# Reading an antibody interface with a YwbE family protein

A histidine on a loop of the target, a YwbE family protein, meets the heavy chain of an antibody Fv, while a nearby phenylalanine meets the light chain.

Target sequence: MGSSFPTRNQLAPGLTVVIIEKHNQKTGVESTGVVDRILTHSFSHPHGLKVMLTDGKVGRVKRVVS

Starting Fv: VH: EVQLQQSGTVLARPGASVKMSCEASGYTFTSYAIHWLKKRPGQGLEWIGTIEPLIGDTSYNQRFKGKAKLTAVTSTSTAYMELSSLTNEDSAVYYCTRGAFSGGEVEEMSYWGQGTTLTVSS VL: DIQMTQTTSSLSASLGDRVTISCRASQDIDKYVTWYQQKPDGTVKLLIYYANKLHSGVPSRFSGSGSGTDYSLTISNLEQEDVANYFCQQSYLDPLTFGGGTKLEIK

Modelled complex:
Amino acid sequence: MGSSFPTRNQLAPGLTVVIIEKHNQKTGVESTGVVDRILTHSFSHPHGLKVMLTDGKVGRVKRVVS
Amino acid sequence: EVQLQQSGTVLARPGASVKMSCEASGYTFTSYAIHWLKKRPGQGLEWIGTIEPLIGDTSYNQRFKGKAKLTAVTSTSTAYMELSSLTNEDSAVYYCTRGAFSGGEVEEMSYWGQGTTLTVSS
Amino acid sequence: DIQMTQTTSSLSASLGDRVTISCRASQDIDKYVTWYQQKPDGTVKLLIYYANKLHSGVPSRFSGSGSGTDYSLTISNLEQEDVANYFCQQSYLDPLTFGGGTKLEIK
Repeated sequence: MGSSFPTRNQLAPGLTVVIIEKHNQKTGVESTGVVDRILTHSFSHPHGLKVMLTDGKVGRVKRVVS
Repeated sequence: EVQLQQSGTVLARPGASVKMSCEASGYTFTSYAIHWLKKRPGQGLEWIGTIEPLIGDTSYNQRFKGKAKLTAVTSTSTAYMELSSLTNEDSAVYYCTRGAFSGGEVEEMSYWGQGTTLTVSS
Repeated sequence: DIQMTQTTSSLSASLGDRVTISCRASQDIDKYVTWYQQKPDGTVKLLIYYANKLHSGVPSRFSGSGSGTDYSLTISNLEQEDVANYFCQQSYLDPLTFGGGTKLEIK
């Protein structure tokens, strides 16, 4: 049920996540990194919450990597 | 004392563009998002979009994409909103607000500018 | 978009009263609702977040409740300083949306 992408309560600075950056949305190419900031201000987003990684990359979160 | 000081009243003609400002003081400008809101008489507030000043990242309500453009200048701690292709429907009071610290659990708009009134008339 | 509805646009009450202000969402928002107070001088305070959690520094006579689509802000022991416009906002799903507000007067 609901979104298959992590919601705001499942993210925090310091977690390792997989994102898709805006320029990769058509290809689906993923980037992995550590969350620095959560940029989407709602609980959920149909395309995944937008985050900034510690290396400066910005994209929509697909999943959390433990 | 956190303050958001907005630019003054604007009178504009249909088809023109306007750029309004929101000058922040009393806090670290790059640590918090700035939201922009639209208020028309008899209607609730509408969220236009948000800018994260540190990196200039923006997010828009789809209804305002192409209408509004958000920017920020960190050296002057000022956020800007440009509205293009103005119509009578753009006549409103526009607010800037400080959003929650990035990474916060819920949205918090604890500090608001005084509003900028835009009137579009032929 | 999630529509937030406050059907009561203005409300009059007496000092010491208990008042309840309602807000309804067009779909389940799982308690992701925030209540704000805008005083006549224009200043805005965040009162309640996540439906029922009191924001730091807010008097305990303010409380929130609700779930699903129906939410309420309750003000107990009404004081003169409570004259204000009260509005809700959902943060469940982008775009963020607001209720139309309820203006409270003290008679």

All structures and binding effects described here are predicted by computation rather than measured. Binder residues are marked HC (heavy chain) or LC (light chain), and unmarked residues belong to the target. Numbering is sequential along each chain.

Initially, HC Ala33, HC His35, HC Glu52 and HC Glu107 surround that histidine, His41, while LC Tyr32 and LC Tyr92 lie against Phe43. Each trial mutates the baseline, the best design so far, and only improvements carry forward.

## Trial 1: HC p.Glu52Phe

Consider HC p.Glu52Phe: relative to the baseline, predicted affinity is sharply lowered. The CDR-H2 glutamate rests against Leu39 and hydrogen-bonds to His41, whereas the variant has no reliable binding pose. Phenylalanine probably fits this partly polar spot badly, being bulkier and unable to make the same polar contacts.

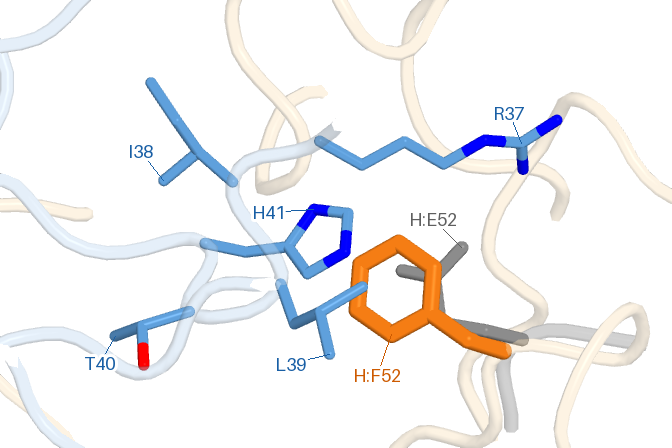
HC p.Glu52Phe is overlaid on the baseline pose near Leu39 and His41, with the old side chain gray, the new one orange and target residues blue. Only one of the repeated predictions is pictured each time, with dashes for its possible hydrogen bonds; the description keeps to bonds found in a majority of the models.

## Trial 2: LC p.Ser91Leu

Variant LC p.Ser91Leu shows a gain in predicted affinity and becomes the baseline. This CDR-L3 position keeps its backbone hydrogen bond to Phe43. The additions come elsewhere: HC Glu108 now touches and hydrogen-bonds to His41, and LC Leu93 meets His45. Leucine may act indirectly, by settling neighbouring side chains against the target.

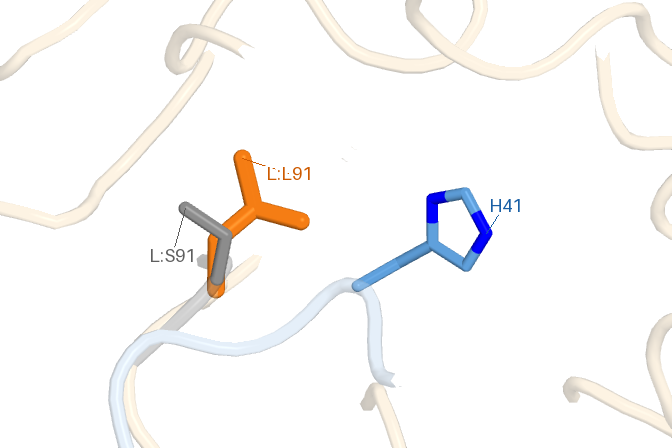
LC p.Ser91Leu is shown with His41.

## Trial 3: LC p.Leu91Ala

Note that LC p.Leu91Ala is expected to weaken the complex. The backbone bond to Phe43 survives, but HC Glu108 lets go of His41. Alanine, like serine, seems too small to support that arrangement, and leucine stays.

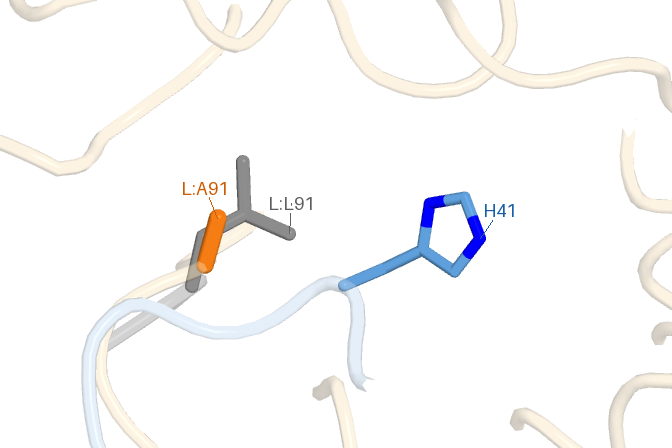
LC p.Leu91Ala is shown with His41.

## Trial 4: HC p.Gly104Tyr + LC p.Leu91Ile

With HC p.Gly104Tyr + LC p.Leu91Ile, modelled affinity appears far lower than the baseline's. Beforehand, the glycine grazes Arg8 and the leucine's backbone bonds to Phe43; afterwards, the Fv cannot be placed with confidence. A ring may crowd CDR-H3, or branching close to the backbone may disturb CDR-L3, but the effects cannot be separated.

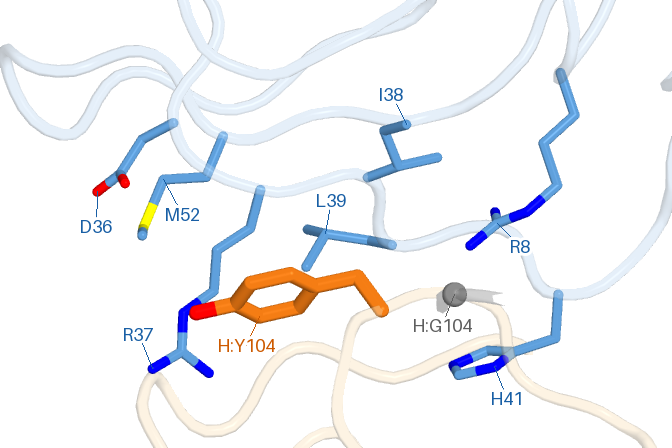
HC p.Gly104Tyr is overlaid on the baseline pose near Arg8, Arg37 and Ile38.

## Trial 5: LC p.Tyr92Ser

Predicted binding by the LC p.Tyr92Ser variant trails that of the baseline. Serine preserves the backbone's bonds to Ser44 but gives up the packing and backbone bond with Phe43, and HC Ala33 leaves His41. The likely cost is uncovering Phe43 with nothing to compensate.

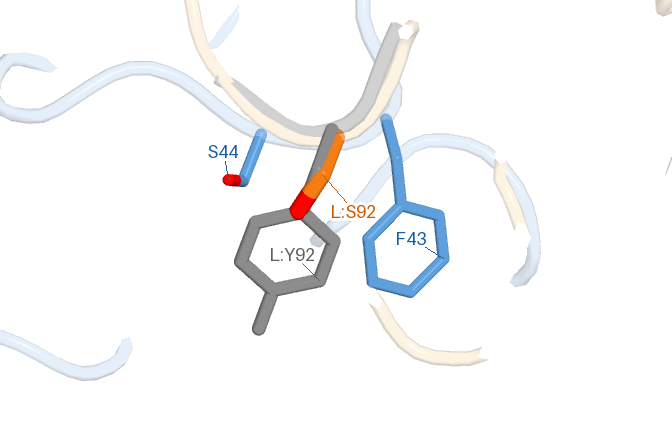
LC p.Tyr92Ser appears beside Phe43 and Ser44.

## Trial 6: HC p.Ser31Gly + HC p.Glu52Ala + HC p.Asp57Ile

Consider HC p.Ser31Gly + HC p.Glu52Ala + HC p.Asp57Ile: computed affinity is greatly lowered. In the baseline, the serine only brushes Arg37, while both acids lie against Leu39, the glutamate bonding to His41 and the aspartate forming a salt bridge with Lys50. The variant yields no dependable pose. Removing acids from beside a basic patch is a plausible cause, though no single mutation can be blamed.

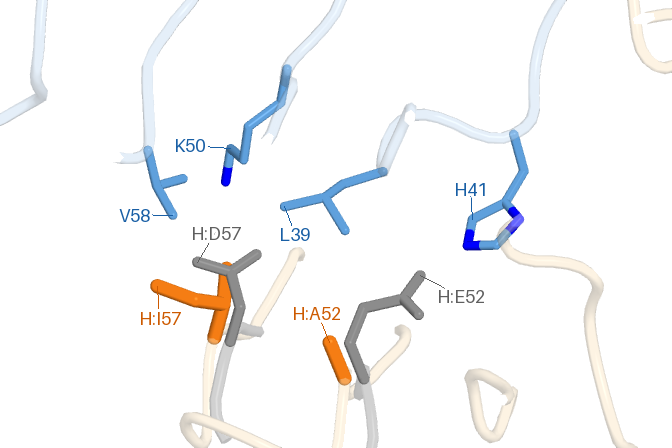
HC p.Asp57Ile and HC p.Glu52Ala appear with Leu39, His41, Lys50 and Val58.

## Trial 7: HC p.Gly103Ser + LC p.Asp94Lys

Variant HC p.Gly103Ser + LC p.Asp94Lys shows a large loss in predicted affinity. The glycine's backbone bonds to Arg8, while the aspartate's backbone bonds to Ser42 and the residue rests on His45. How the variant sits is uncertain, so reduced loop flexibility and the charge reversal both remain possible explanations.

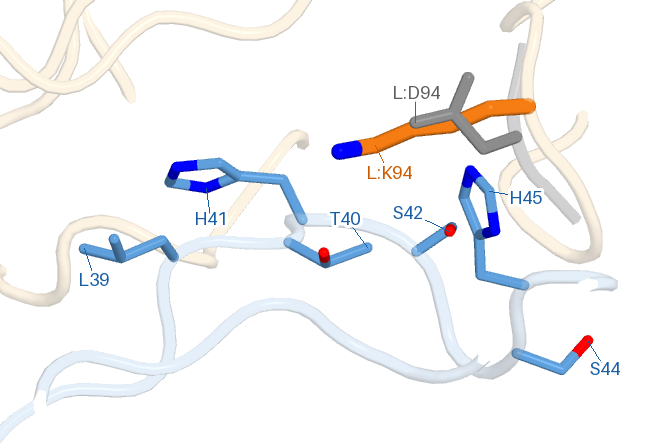
LC p.Asp94Lys is overlaid on the baseline pose near Ser42, Ser44 and His45.

## Trial 8: HC p.Thr50Gln + HC p.Gly103Tyr + LC p.Tyr92Leu

Note that HC p.Thr50Gln + HC p.Gly103Tyr + LC p.Tyr92Leu is expected to weaken the complex severely. The original threonine skims His41, the glycine bonds to Arg8, and the tyrosine engages Phe43 and Ser44. No trustworthy pose emerges for their replacements. Added bulk in the heavy chain may compound the loss of an aromatic partner for Phe43.

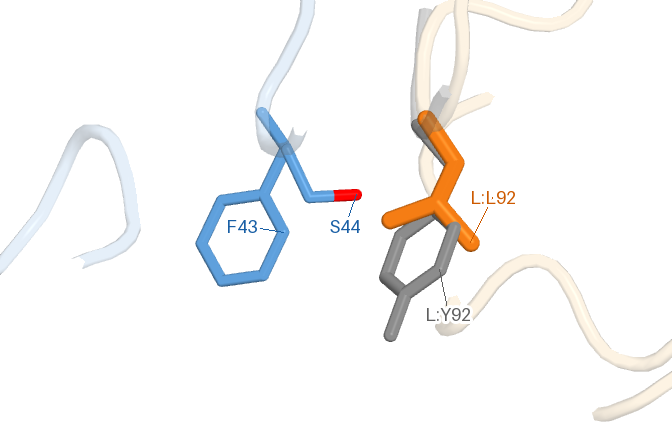
LC p.Tyr92Leu is overlaid on the baseline pose beside Phe43 and Ser44.

## Trial 9: HC p.Gly103Asp + HC p.Glu108Leu

For HC p.Gly103Asp + HC p.Glu108Leu, modelled affinity seems lower than the baseline's. Neither new residue holds a stable contact, so the glycine's bond to Arg8 and the glutamate's grip on His41 disappear, as does HC Ala33's packing on His41. HC Glu52 gains a salt bridge to Arg37 and the HC Glu105 backbone picks up Arg8, apparently without making up the difference.

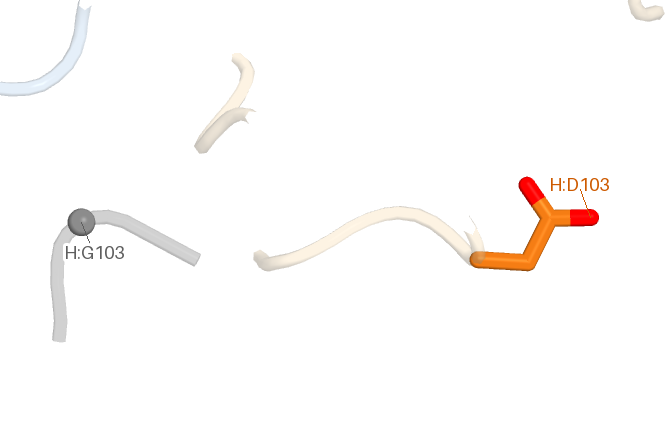
HC p.Gly103Asp is shown with the old binder overlaid on the new pose and no target residue near enough to draw.

## Trial 10: HC p.Asp57Phe

Predicted binding by the HC p.Asp57Phe variant falls short of the baseline's. The ring still touches Leu39 and Lys50, and even reaches Val58. However, Lys50 loses its salt bridge and its hydrogen bonds with HC Thr58 and HC Ser59, and LC Leu93 leaves His45. Extra nonpolar contact seems a poor trade for pairing the lysine's charge.

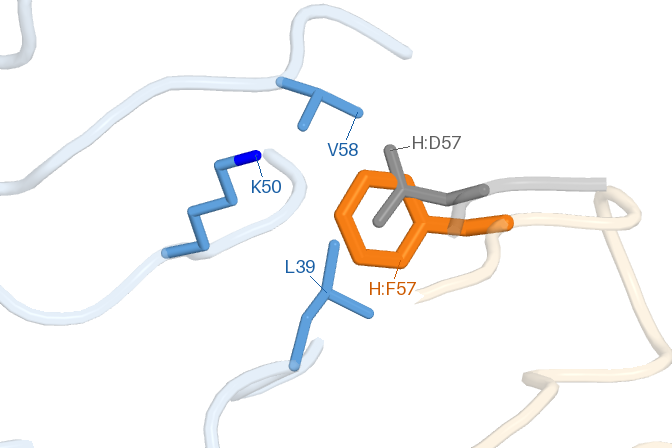
HC p.Asp57Phe appears with Leu39, Lys50 and Val58.

## Trial 11: HC p.Ser102Gly + LC p.Leu93Ile

Consider HC p.Ser102Gly + LC p.Leu93Ile: predicted affinity is raised, and both mutations join the baseline. Where serine only skirts Arg8, Arg37 and Ile38, glycine bonds to Arg8 through its backbone. Isoleucine keeps leucine's contact with Pro46 but drops Ser44 and His45.

The HC Ala100 backbone also gains bonds to Arg8 and His41. HC Glu52 exchanges its His41 bond for a salt bridge with Arg37, and HC Ala33 leaves His41. Glycine may let CDR-H3 bend into a closer fit, although neither mutation is tested alone.

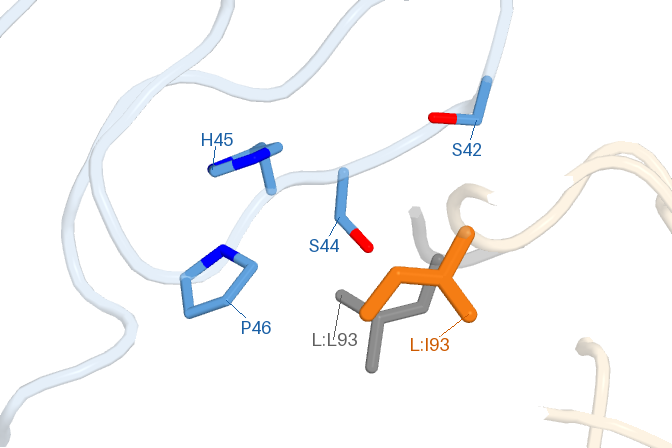
LC p.Leu93Ile appears with Ser44, His45 and Pro46.

## Trial 12: HC p.Ala100Asn + LC p.Tyr32Ala + LC p.Tyr92His

Variant HC p.Ala100Asn + LC p.Tyr32Ala + LC p.Tyr92His brings a gain in computed affinity and becomes the baseline. The asparagine retains the backbone bonds to Arg8 and His41, and LC Ala32 still touches Phe43. The histidine keeps the bonds to Ser44 but releases Phe43.

Unlike in trial 5, Phe43 finds another partner: LC Tyr50, which also hydrogen-bonds to Asn9. HC Phe101 meets His41, while the Lys50 bonds with HC Thr58 and HC Ser59 lapse, along with LC Asp94's backbone bond to Ser42. Trimming LC Tyr32 may make room for LC Tyr50, but the credit belongs to the whole set.

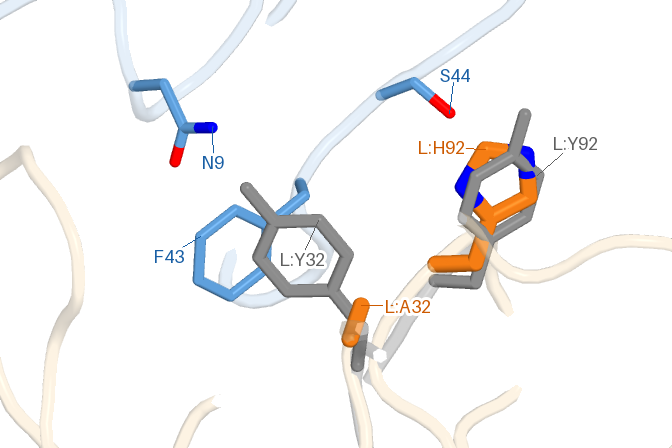
LC p.Tyr92His and LC p.Tyr32Ala appear with Asn9, Phe43 and Ser44.

## Trial 13: HC p.Asn100Asp + HC p.Glu108Lys + LC p.His92Tyr

Note that HC p.Asn100Asp + HC p.Glu108Lys + LC p.His92Tyr is expected to weaken the complex greatly. In the baseline, HC Glu108 both holds His41 and forms a salt bridge with Arg8; lysine does neither. The aspartate loses the backbone bonds to those same residues, and among other shifts HC Phe101 loses its backbone bond to Ile38. Tyrosine regains Phe43, but a positive charge near Arg8 and a disturbed CDR-H3 plausibly outweigh that.

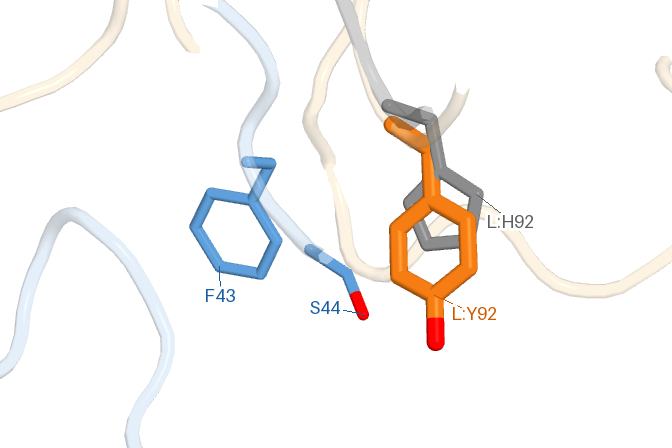
LC p.His92Tyr appears beside Phe43 and Ser44.

## Trial 14: HC p.Phe101Tyr + LC p.Leu91Tyr

With HC p.Phe101Tyr + LC p.Leu91Tyr, modelled affinity appears far below the baseline's. Both positions keep their backbone bonds, but HC Tyr101 no longer packs against His41, nor LC Tyr91 against Phe43. HC Val106 also leaves Arg8, and LC Tyr50 leaves Asn9 and Phe43. The region may be too snug for one or both of these larger, more polar side chains.

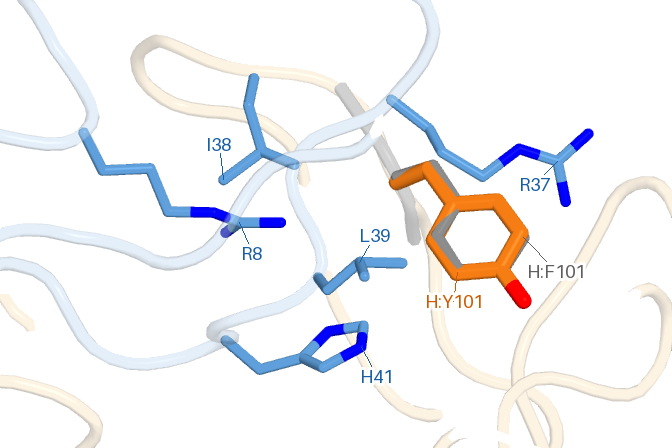
HC p.Phe101Tyr is shown with Arg37, Ile38, Leu39 and His41.

## Trial 15: HC p.Gly104Ser

Predicted binding by the HC p.Gly104Ser variant lags behind the baseline's. Serine keeps the backbone bond to Arg8 and adds a bond to Asn9's backbone. Yet LC Tyr50 loses its own bond to Asn9, and HC Glu52 stops packing against Arg37. Even a small side chain here may unsettle the surrounding fit.

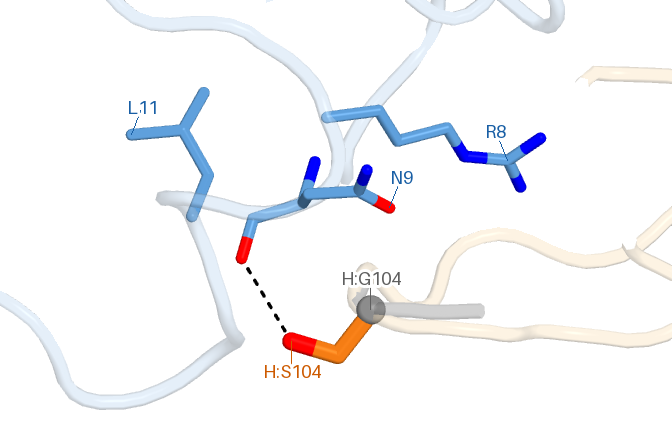
HC p.Gly104Ser appears with Arg8, Asn9 and Leu11.

## Trial 16: HC p.Glu108Leu

Consider HC p.Glu108Leu alone: predicted affinity is steeply lowered. The Arg8 salt bridge and the His41 hydrogen bond and packing all vanish, and leucine finds no lasting contact. LC Ala32 and LC Tyr50 also slip off Phe43, and HC Glu52 loses its packing against Arg37. This suggests that the carboxylate helps organize the wider interface.

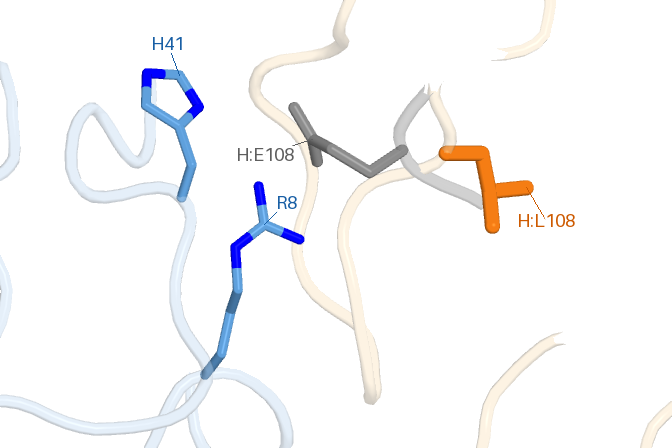
HC p.Glu108Leu appears with Arg8 and His41.

## Trial 17: HC p.Thr50Tyr + LC p.Leu91Met

Variant HC p.Thr50Tyr + LC p.Leu91Met shows a loss in computed affinity. The tyrosine keeps threonine's contact with His41 and adds a hydrogen bond to Leu39's backbone, while methionine preserves leucine's bond and packing with Phe43. The contacts do not explain this result.

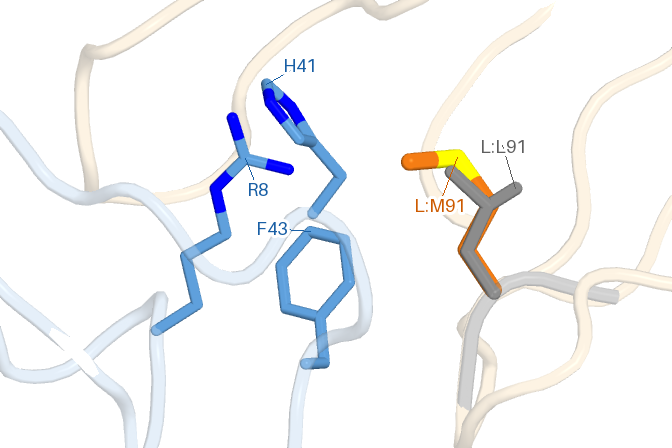
LC p.Leu91Met appears with Arg8, His41 and Phe43.

## Trial 18: HC p.Gly103Tyr + HC p.Val106Gln + LC p.His92Tyr

For HC p.Gly103Tyr + HC p.Val106Gln + LC p.His92Tyr, modelled affinity seems far lower than the baseline's. HC Tyr103, like glycine, only grazes the target, and glutamine abandons valine's packing against Arg8 and Phe43. LC Tyr92 recovers Phe43 and HC Ala33 meets His41, but LC Ala32 and LC Tyr50 lose Phe43, and the latter also releases Asn9. Disrupted packing around Phe43 is a likely contributor.

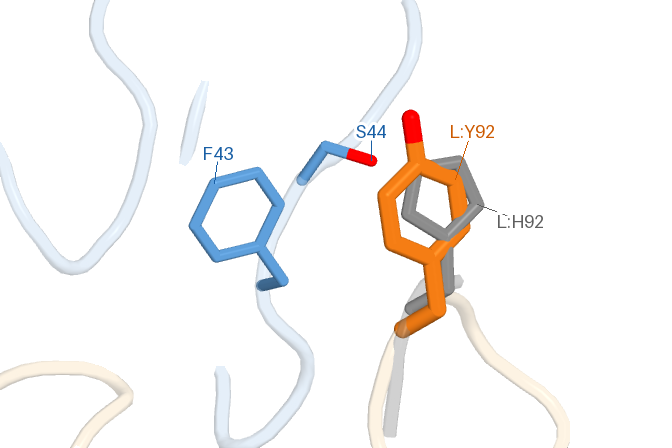
LC p.His92Tyr is shown with Phe43 and Ser44.

## The resulting design

The best design comes from trial 12 and is predicted to bind far better than the start. It carries HC p.Ala100Asn + HC p.Ser102Gly + LC p.Tyr32Ala + LC p.Ser91Leu + LC p.Tyr92His + LC p.Leu93Ile, and its interface is modelled with confidence.

Final Fv: VH: EVQLQQSGTVLARPGASVKMSCEASGYTFTSYAIHWLKKRPGQGLEWIGTIEPLIGDTSYNQRFKGKAKLTAVTSTSTAYMELSSLTNEDSAVYYCTRGNFGGGEVEEMSYWGQGTTLTVSS VL: DIQMTQTTSSLSASLGDRVTISCRASQDIDKAVTWYQQKPDGTVKLLIYYANKLHSGVPSRFSGSGSGTDYSLTISNLEQEDVANYFCQQLHIDPLTFGGGTKLEIK

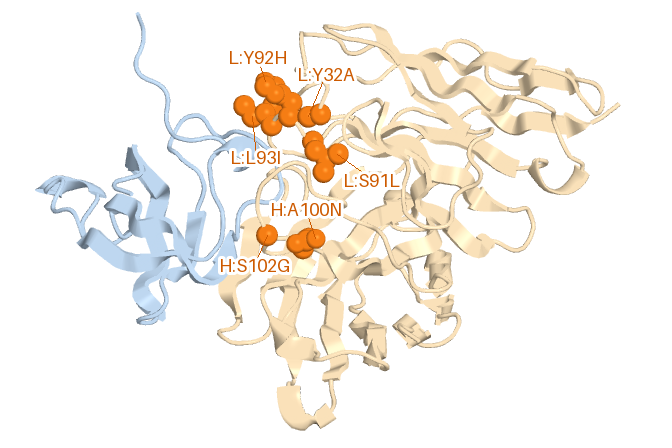
The whole final complex shows the target in pale blue, the binder in pale orange and side chains that differ from the start as orange spheres.

## What this target wants from a binder

The predictions favor acids facing the target's basic residues: HC Glu108 at Arg8 and the neighbouring His41, HC Glu52 at Arg37, and HC Asp57 at Lys50. Replacing any of them alone with a hydrophobic residue lowers predicted affinity.

They also favor a CDR-H3 that offers its backbone to Arg8, with glycines at HC 102 to 104. Around these, HC Phe101 lies against Arg37, Leu39 and His41, and HC Val106 against Arg8 and Phe43. In the light chain, Phe43 is best served by LC Leu91 together with a small LC Ala32 and an aromatic LC Tyr50, while the backbones of LC 91 and LC 92 hold Phe43 and Ser44.

The predictions argue against losing those acids, shrinking LC Leu91, adding a side chain at HC 104, or uncovering Phe43 without another partner. Less certainly, because the mutations come in combinations, they also disfavor replacing HC Gly103, placing tyrosine at HC 101 or LC 91, and placing lysine at HC 108 or LC 94.